# Mutational analysis of a minibinder against an Enterocloster DUF669 protein

A tryptophan on a helix is the most distinctive residue of the site examined on the target, a DUF669 domain-containing protein from Enterocloster. The site extends from this helical region across strands rich in aromatic and basic side chains.

Target sequence, possibly one domain of the protein: MKVDYKNTEPSRIAPGQYEVTVAAFDVVTSTSGNQQVVLDYEIRKDVQQESQGMRIRFDRFTFTDNAAWKINLIAKATGVPDGYDFPSPEWFGKVMMHRSFLATVEERTYNGKTFPNVTRFDPSRQPAAQPELPVDIGGGFINIPDNVQDKGLPFN

Starting sequence of the 93-residue binder: DETEEEYREVLDEEEDKMGSIIKKKLKRLLKKYKNYSEEEKKKFEEKLFEFFNTLYSEMKKSGDFLLSSNPEEKKKGYKEFRKFAEKELEKLE

Predicted structure:
């Protein structure tokens, strides 16, 4: 493949809704010492849509009680049942791999550059087999089985 | 790209702070949730999913204040976000 400047790093994904699949993850530690999972999404090639095969990169999910709400958004959007336990950030990354959802994408400008930015996580509207979950766990509201509901919001 | 990754890192601590604000506003409503029937719980869970998505979208679309170095702009922005969250919370009741 020849080097092409337009193919190096352009993030020219126009605002809209896209059927995406989680294509990569990494586990990192934030500057504040919190564990995070960083996801890349690929715009599905098996769905008629613009920007097939392009990636929306570096979506961060922080493993703190206060930030769990974003984890629960993508979990619900990708078909992970309420009450499912992620025992570690690595486990979350592995579960998310190859899961599909409908991403609402907007543009964001930072330091003079514009990026695609996921602003909503919704269930896929284009049938795709979601990967099977490794563990069957009890039901409940967003990682809140009946025996732990006094934890409150999905942050617990 | 390094700039895109930097943006995500800078926003990370502000997303945690937003989560804390939302958690406090939902606490009373989640106490009521414990007494819902199974059908009511399922309906509430769908409303809650939409609530979080709506707040997340608002933060991401209107969150220029999160990146501001001006403390007064941040204070005003957080005040407006709290008002938006209160209005959306009323839809859960």
């Amino acid at each position: 493949m020849k080097v092409d400047y337009k193919n190096t790093e352009p993030s020219r994904i126009a605002p809209g809704q896209y059927e995406v699949t989680v294509a990569a993850f990494d586990v990192v530690t934030s500057t504040s010492g919190n564990q995070q999972v960083v996801l890349d999404y690929e715009i599905r090639k098996d769905v008629q849509q613009e920007s097939q095969g392009m990636r929306i990169r570096f979506d961060r999910f922080t493993f703190t009680d206060n930030a769990a709400w974003k984890i629960n958004l993508i979990a619900k959007a990708t078909g992970v049942p309420d009450g499912y336990d992620f025992p570690s950030p690595e486990w979350f990354g592995k579960v998310m791999m190859h899961r599909s959802f409908l991403a609402t994408v907007e543009e964001r400008t930072y330091n003079g550059k514009t990026f695609p930015n996921v602003t909503r996580f919704d269930p896929s509207r284009q049938p795709a087999a979601q990967p099977e979950l490794p563990v069957d766990i009890g039901g409940g509201f967003i990682n809140i089985p009946d025996n732990v509901q006094d934890k409150g919001l999905p942050f617990n | 790209d390094e700039t895109e990754e930097e943006y995500r890192e800078v926003l990370d601590e502000e997303e945690d702070k937003m989560g804390s604000i939302i958690k406090k506003k939902l606490k009373r409503l989640l106490k009521k949730y414990k007494n819902y029937s199974e059908e009511e719980k399922k309906k509430f869970e769908e409303k809650l999913f939409e609530f979080f998505n709506t707040l997340y979208s608002e933060m991401k679309k209107s969150g220029d204040f999160l990146l501001s170095s001006n403390p007064e702009e941040k204070k005003k922005g957080y005040k407006e976000f709290r008002k938006f969250a209160e209005k959306e919370l009323e839809k859960l009741e």

The binder's first helix ran past target F58, R60 and Y110, while its second lay against target W69, L73 and T119. Each mutant was made from the best design so far and compared with it. Every structure, and every gain, loss or lack of effect, was estimated by computation rather than measured. Mutated residues belong to the binder, and their contact partners to the target.

## E9K and D12N

In the first helix, E9 formed a salt bridge with target R60, and D12 hydrogen-bonded to Q36 and T62. The calculation favored the mutant, and both mutations were carried forward. N12 kept those bonds, packed against R60 and bonded to its backbone, which may have outweighed placing the positive K9 beside that arginine.

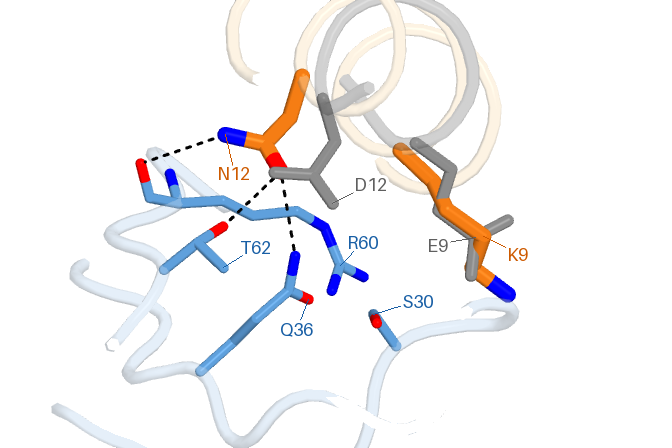
E9K and D12N near target Q36, R60 and T62, with old side chains gray, new ones orange and target residues blue. Throughout, dashed lines are the polar contacts of just the one model drawn; the text follows the consensus of the predictions, so the two can differ.

## R8Y and K9N

R8 hydrogen-bonded to target N117 and the backbones of R57 and P116, while K9 rested against R60. The predicted effect was negative. Of those bonds, Y8 retained only that to P116, and N9 scarcely reached R60. A poorly fitting ring or the lost lysine packing could have been responsible.

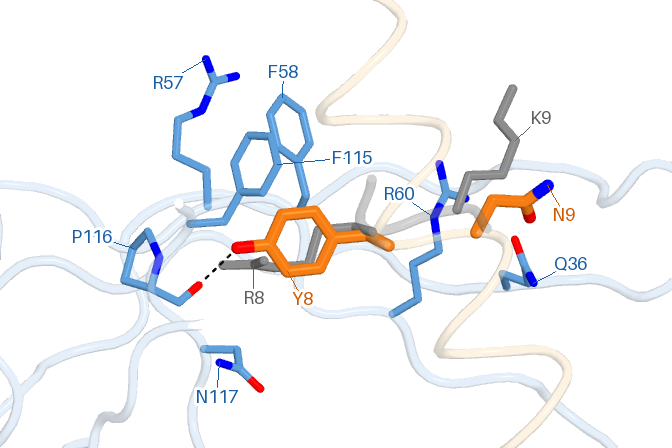
R8Y and K9N near target R57, F58, R60 and P116.

## Y7F and L67K

Both Y7 and the loop residue L67 lay against target R108 and Y110, and Y7 also hydrogen-bonded to N117. The mutant was predicted to weaken binding. F7 preserved the packing but lacked the bonding hydroxyl, and K67 made no lasting contact. Either loss may have mattered.

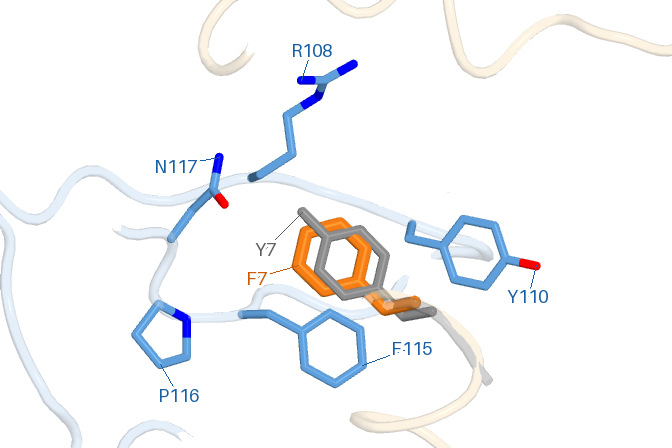
Y7F among target R108, Y110, F115 and N117.

## E15W and K60R

E15 was paired with target K70, and K60, in the second helix, contacted R108, N117 and T119. This combination was inferior by the score. W15 lay against W69, while the new arginine approached K70. Exchanging an attractive charge near K70 for a repulsive one was a plausible cause.

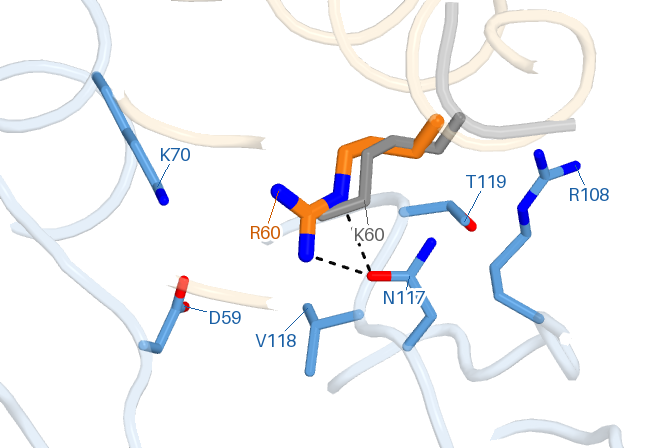
K60R near target K70, N117 and T119.

## G19A and N53Q

G19 grazed target N66 and W69, whereas N53 packed against L73 and R120 and bonded to the F121 backbone. The calculation strongly disfavored the pair. A19 met W69 and Q53 added a bond to the T119 backbone, but binder F49 lost target P123 and binder F52 lost L73. The longer amide may have displaced the second helix.

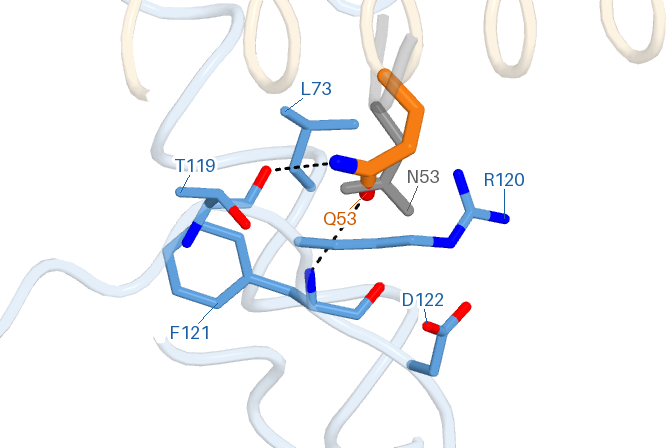
N53Q near target L73, T119, R120 and F121.

## E5I and M59V

E5 lay on target F58 and formed a salt bridge with R60, while M59 only brushed W69. The predicted effect was neutral. I5 kept the F58 contact and V59 remained peripheral, suggesting that the salt bridge was dispensable.

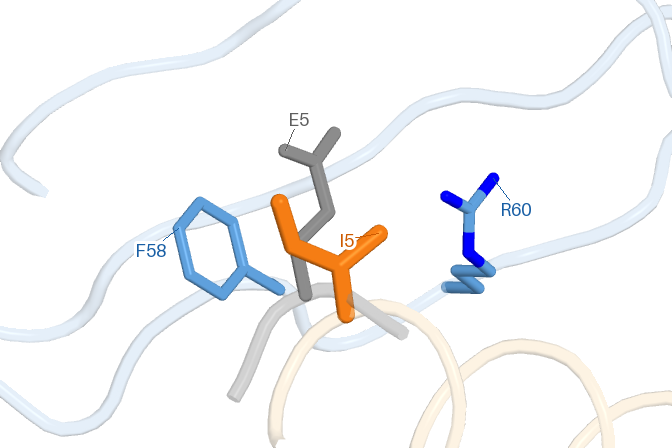
E5I beside target F58 and R60.

## L11V and K60Q

L11 hardly reached target N117, and K60 contacted R108, N117 and T119. By the score, little changed. V11 had no stable partner, but Q60 stayed against T119 and hydrogen-bonded to N117, so a positive charge seemed unnecessary there.

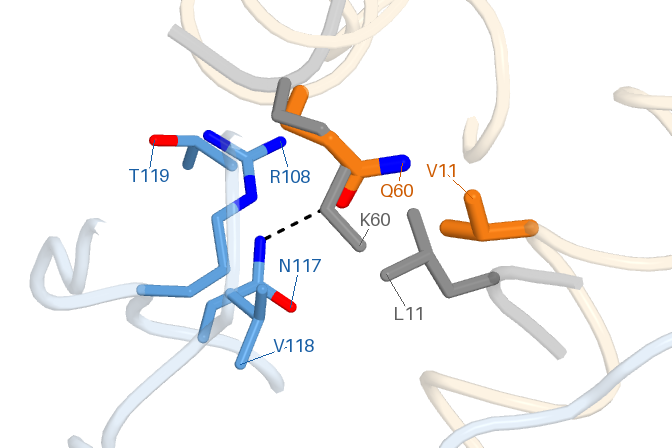
L11V and K60Q near target R108, N117 and T119.

## R8M and K61N

R8 lay on target F58 amid its hydrogen bonds, and K61 leaned on E106. The calculation showed no clear preference. M8 gave up the bonds but packed against F58 and N117, while N61 largely withdrew. Packing by the flexible methionine may have compensated for the polar losses.

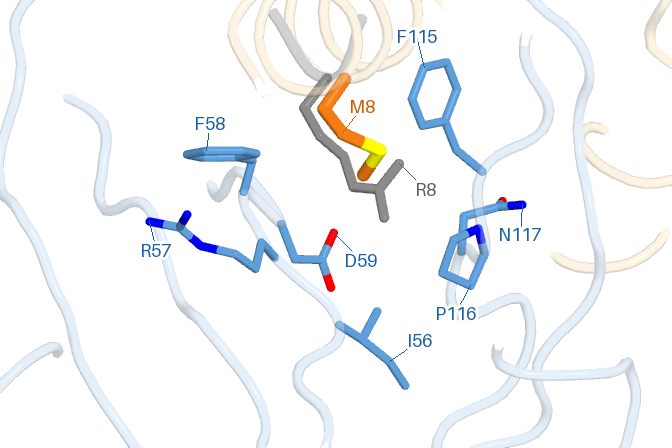
R8M near target R57, F58 and N117.

## L11Q and F49T

L11 was marginal to the interface, but F49, in the second helix, covered target L73, K76 and P123. Weaker binding was predicted. Q11 remained marginal, and T49 hydrogen-bonded to K76 while losing L73 and P123. A small polar side chain probably could not replace the ring on this largely nonpolar patch.

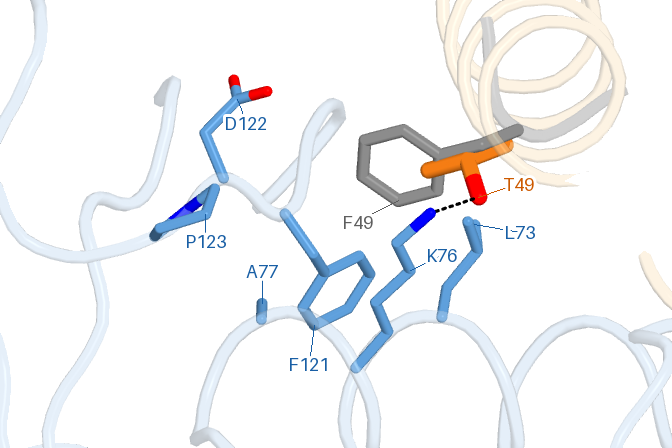
F49T near target L73, K76 and P123.

## L11E and N53Q

L11 skirted target N117, and N53 was bonded to the F121 backbone. The mutant was disfavored. Although E11 bonded to N117 and Q53 kept the F121 bond, binder S57 lost its backbone bond to target T119, and binder F49 lost P123. This again suggested that glutamine disturbed its neighbors, though N53Q was never tested alone.

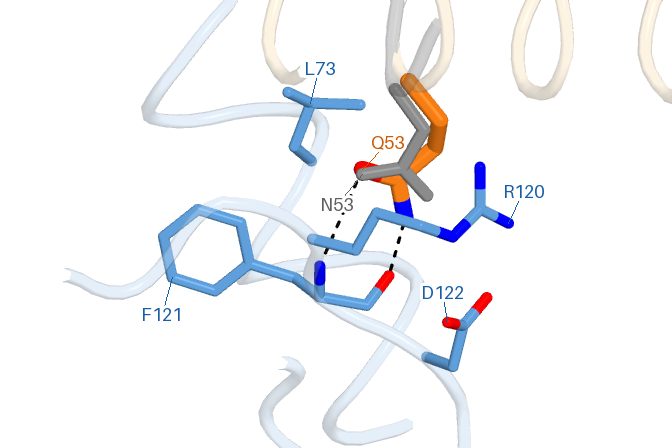
N53Q beside target L73, R120 and F121.

## E5Y and G19F

E5 contacted target F58 and R60, and G19 sat at the fringe of N66 and W69. Predicted binding was essentially unchanged. Y5 kept F58 and hydrogen-bonded to R60, while F19 packed against N66 and W69. Room for a ring here pointed toward N53Q as the liability in the earlier G19A mutant.

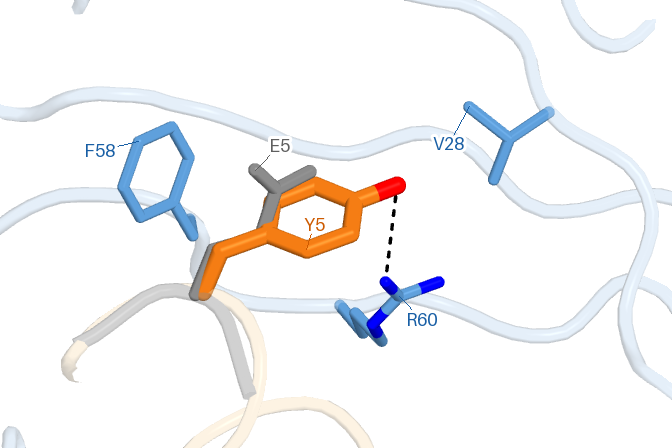
E5Y near target F58 and R60.

## D16E and K61R

D16 hydrogen-bonded to target T62, and K61 touched E106. The mutant was comparable by the score. E16 shifted to T64, N66 and A67, and R61 formed a salt bridge with E106, apparently trading old contacts for others of similar value.

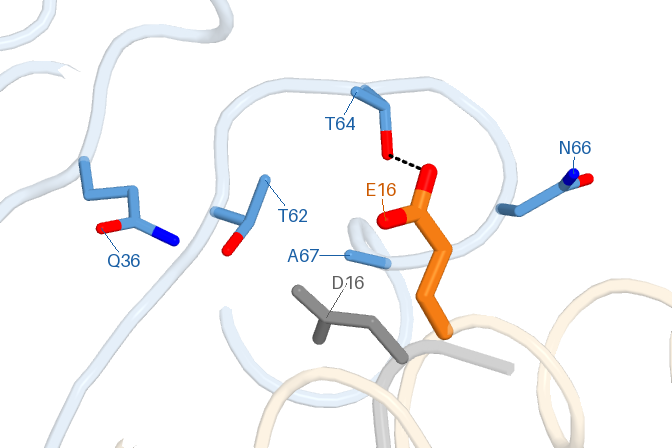
D16E near target T62, T64, N66 and A67.

## E4D and F49I

E4 contacted target R57, F58 and F115, and F49 spanned L73, K76 and P123. The predicted effect was strongly negative. D4 lost R57, I49 lost P123, and the salt bridge from binder E46 to target K76 disappeared. Because neutral mutants had also lost the contact between binder E4 and R57, removal of the ring was the likelier cause.

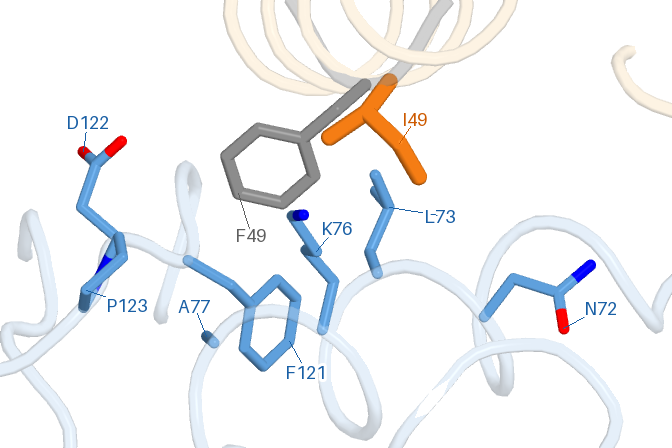
F49I near target L73, K76 and P123.

## E13D and K23E

In the first helix, E13 and K23 made only glancing contact with target T31 and N66, respectively. The calculation was indifferent to the change. Both replacements stayed peripheral, and binder N12 lost its bonds to target Q36 and T62 without evident cost.

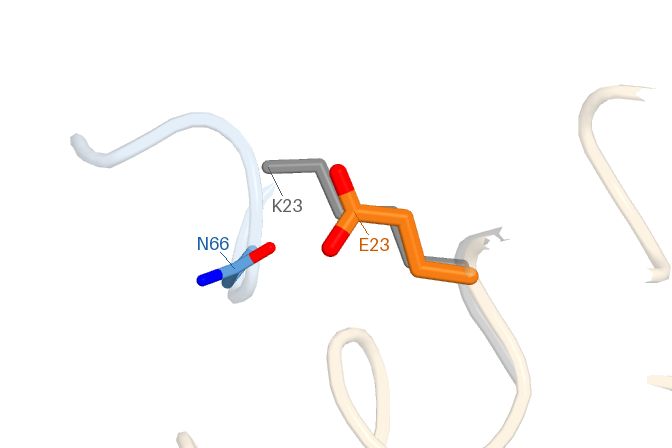
K23E beside target N66.

## S62N and D64G

S62, ending the second helix, grazed target R108, with which the loop residue D64 formed a salt bridge. No appreciable change in binding was predicted. Neither N62 nor G64 engaged R108 closely, implying that this bridge contributed little.

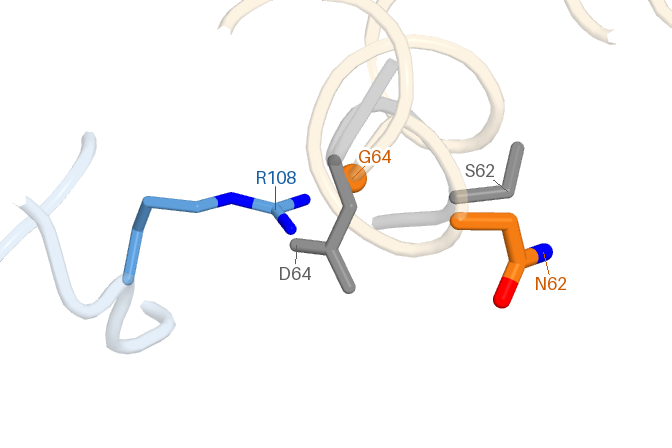
S62N and D64G beside target R108.

## K9S and Y56A

K9 lay along target R60, while Y56 nestled among W69, K70, T119 and F121 and hydrogen-bonded to K70. The score placed this mutant below the best design so far. A56 retained only W69, and S9 hardly met R60. Loss of the tyrosine's broad contact probably mattered, although K9S may have contributed.

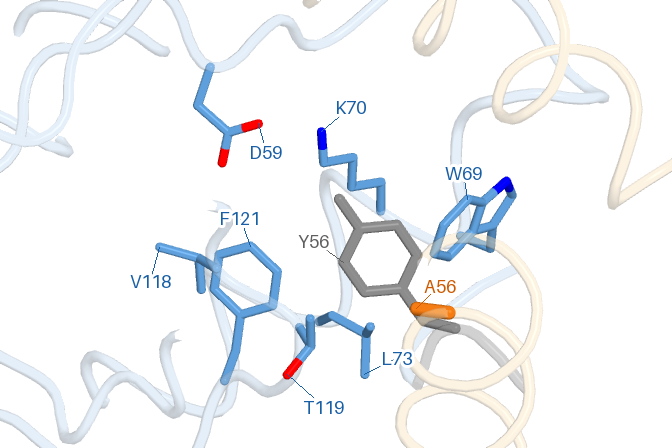
Y56A among target W69, K70, T119 and F121.

## F49W and G63Y

F49 occupied the patch formed by target L73, K76 and P123, and the loop residue G63 brushed R108. Binding was predicted to weaken greatly. W49 kept these partners and added D122, while Y63 remained peripheral, so the contacts did not explain the result. An oversized ring or lost loop flexibility remained possible.

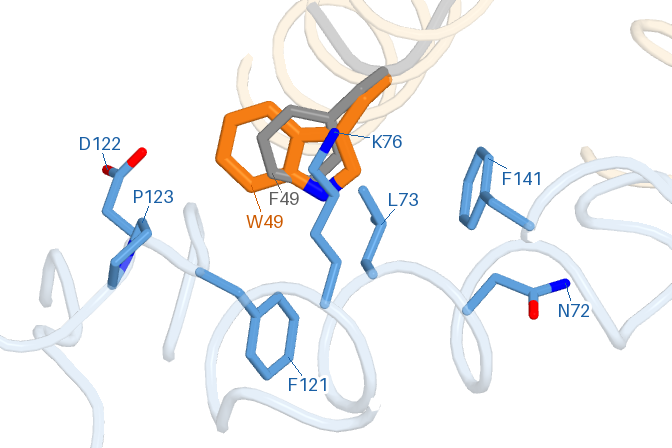
F49W near target L73, K76, D122 and P123, with the old binder superimposed on the new pose.

## S20K and K23M

S20 and K23, a turn apart in the first helix, each only skimmed target N66. The predicted effect was positive, and both mutations were kept. K20 and M23 both packed against N66, and binder E45 gained contact with target D82. Their long, flexible side chains probably covered this edge better, though neither could be credited individually.

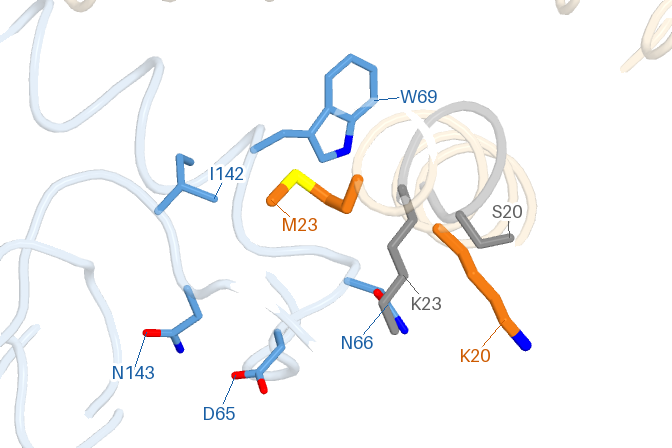
S20K and K23M near target D65, N66 and W69, with the old binder superimposed on the new pose.

## The design combining E9K, D12N, S20K and K23M

The best design overall carried these four mutations and was far superior to the start by the score, with a confidently predicted interface.

Final sequence: DETEEEYRKVLNEEEDKMGKIIMKKLKRLLKKYKNYSEEEKKKFEEKLFEFFNTLYSEMKKSGDFLLSSNPEEKKKGYKEFRKFAEKELEKLE

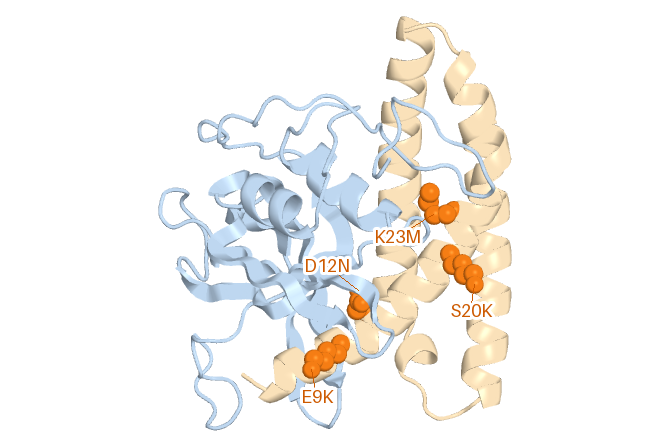
The final complex, with the target pale blue, the binder pale orange and the side chains that differ from the start as orange spheres.

## What the predictions favor at this site

The predictions favored a second helix that retained phenylalanine at binder position 49 against target L73, K76 and P123, a short amide at 53 bonding to the target F121 backbone, and tyrosine at 56 beside target W69 and K70. Every mutant altering these positions was disfavored, although each carried a second mutation.

Along the first helix, the preferred design combined binder K9 and N12 at target R60 with long side chains at binder positions 20 and 23 against target N66. It also kept binder E15 opposite target K70, and binder Y7 and the loop residue L67 against target Y110. Binder positions 5, 61 and 64 were tolerant, and their salt bridges appeared optional.

The calculations argued against shrinking or enlarging binder F49, lengthening N53, truncating Y56, shortening K9 alongside a ring at position 8, or leaving target K70 facing a positive charge without its acidic partner.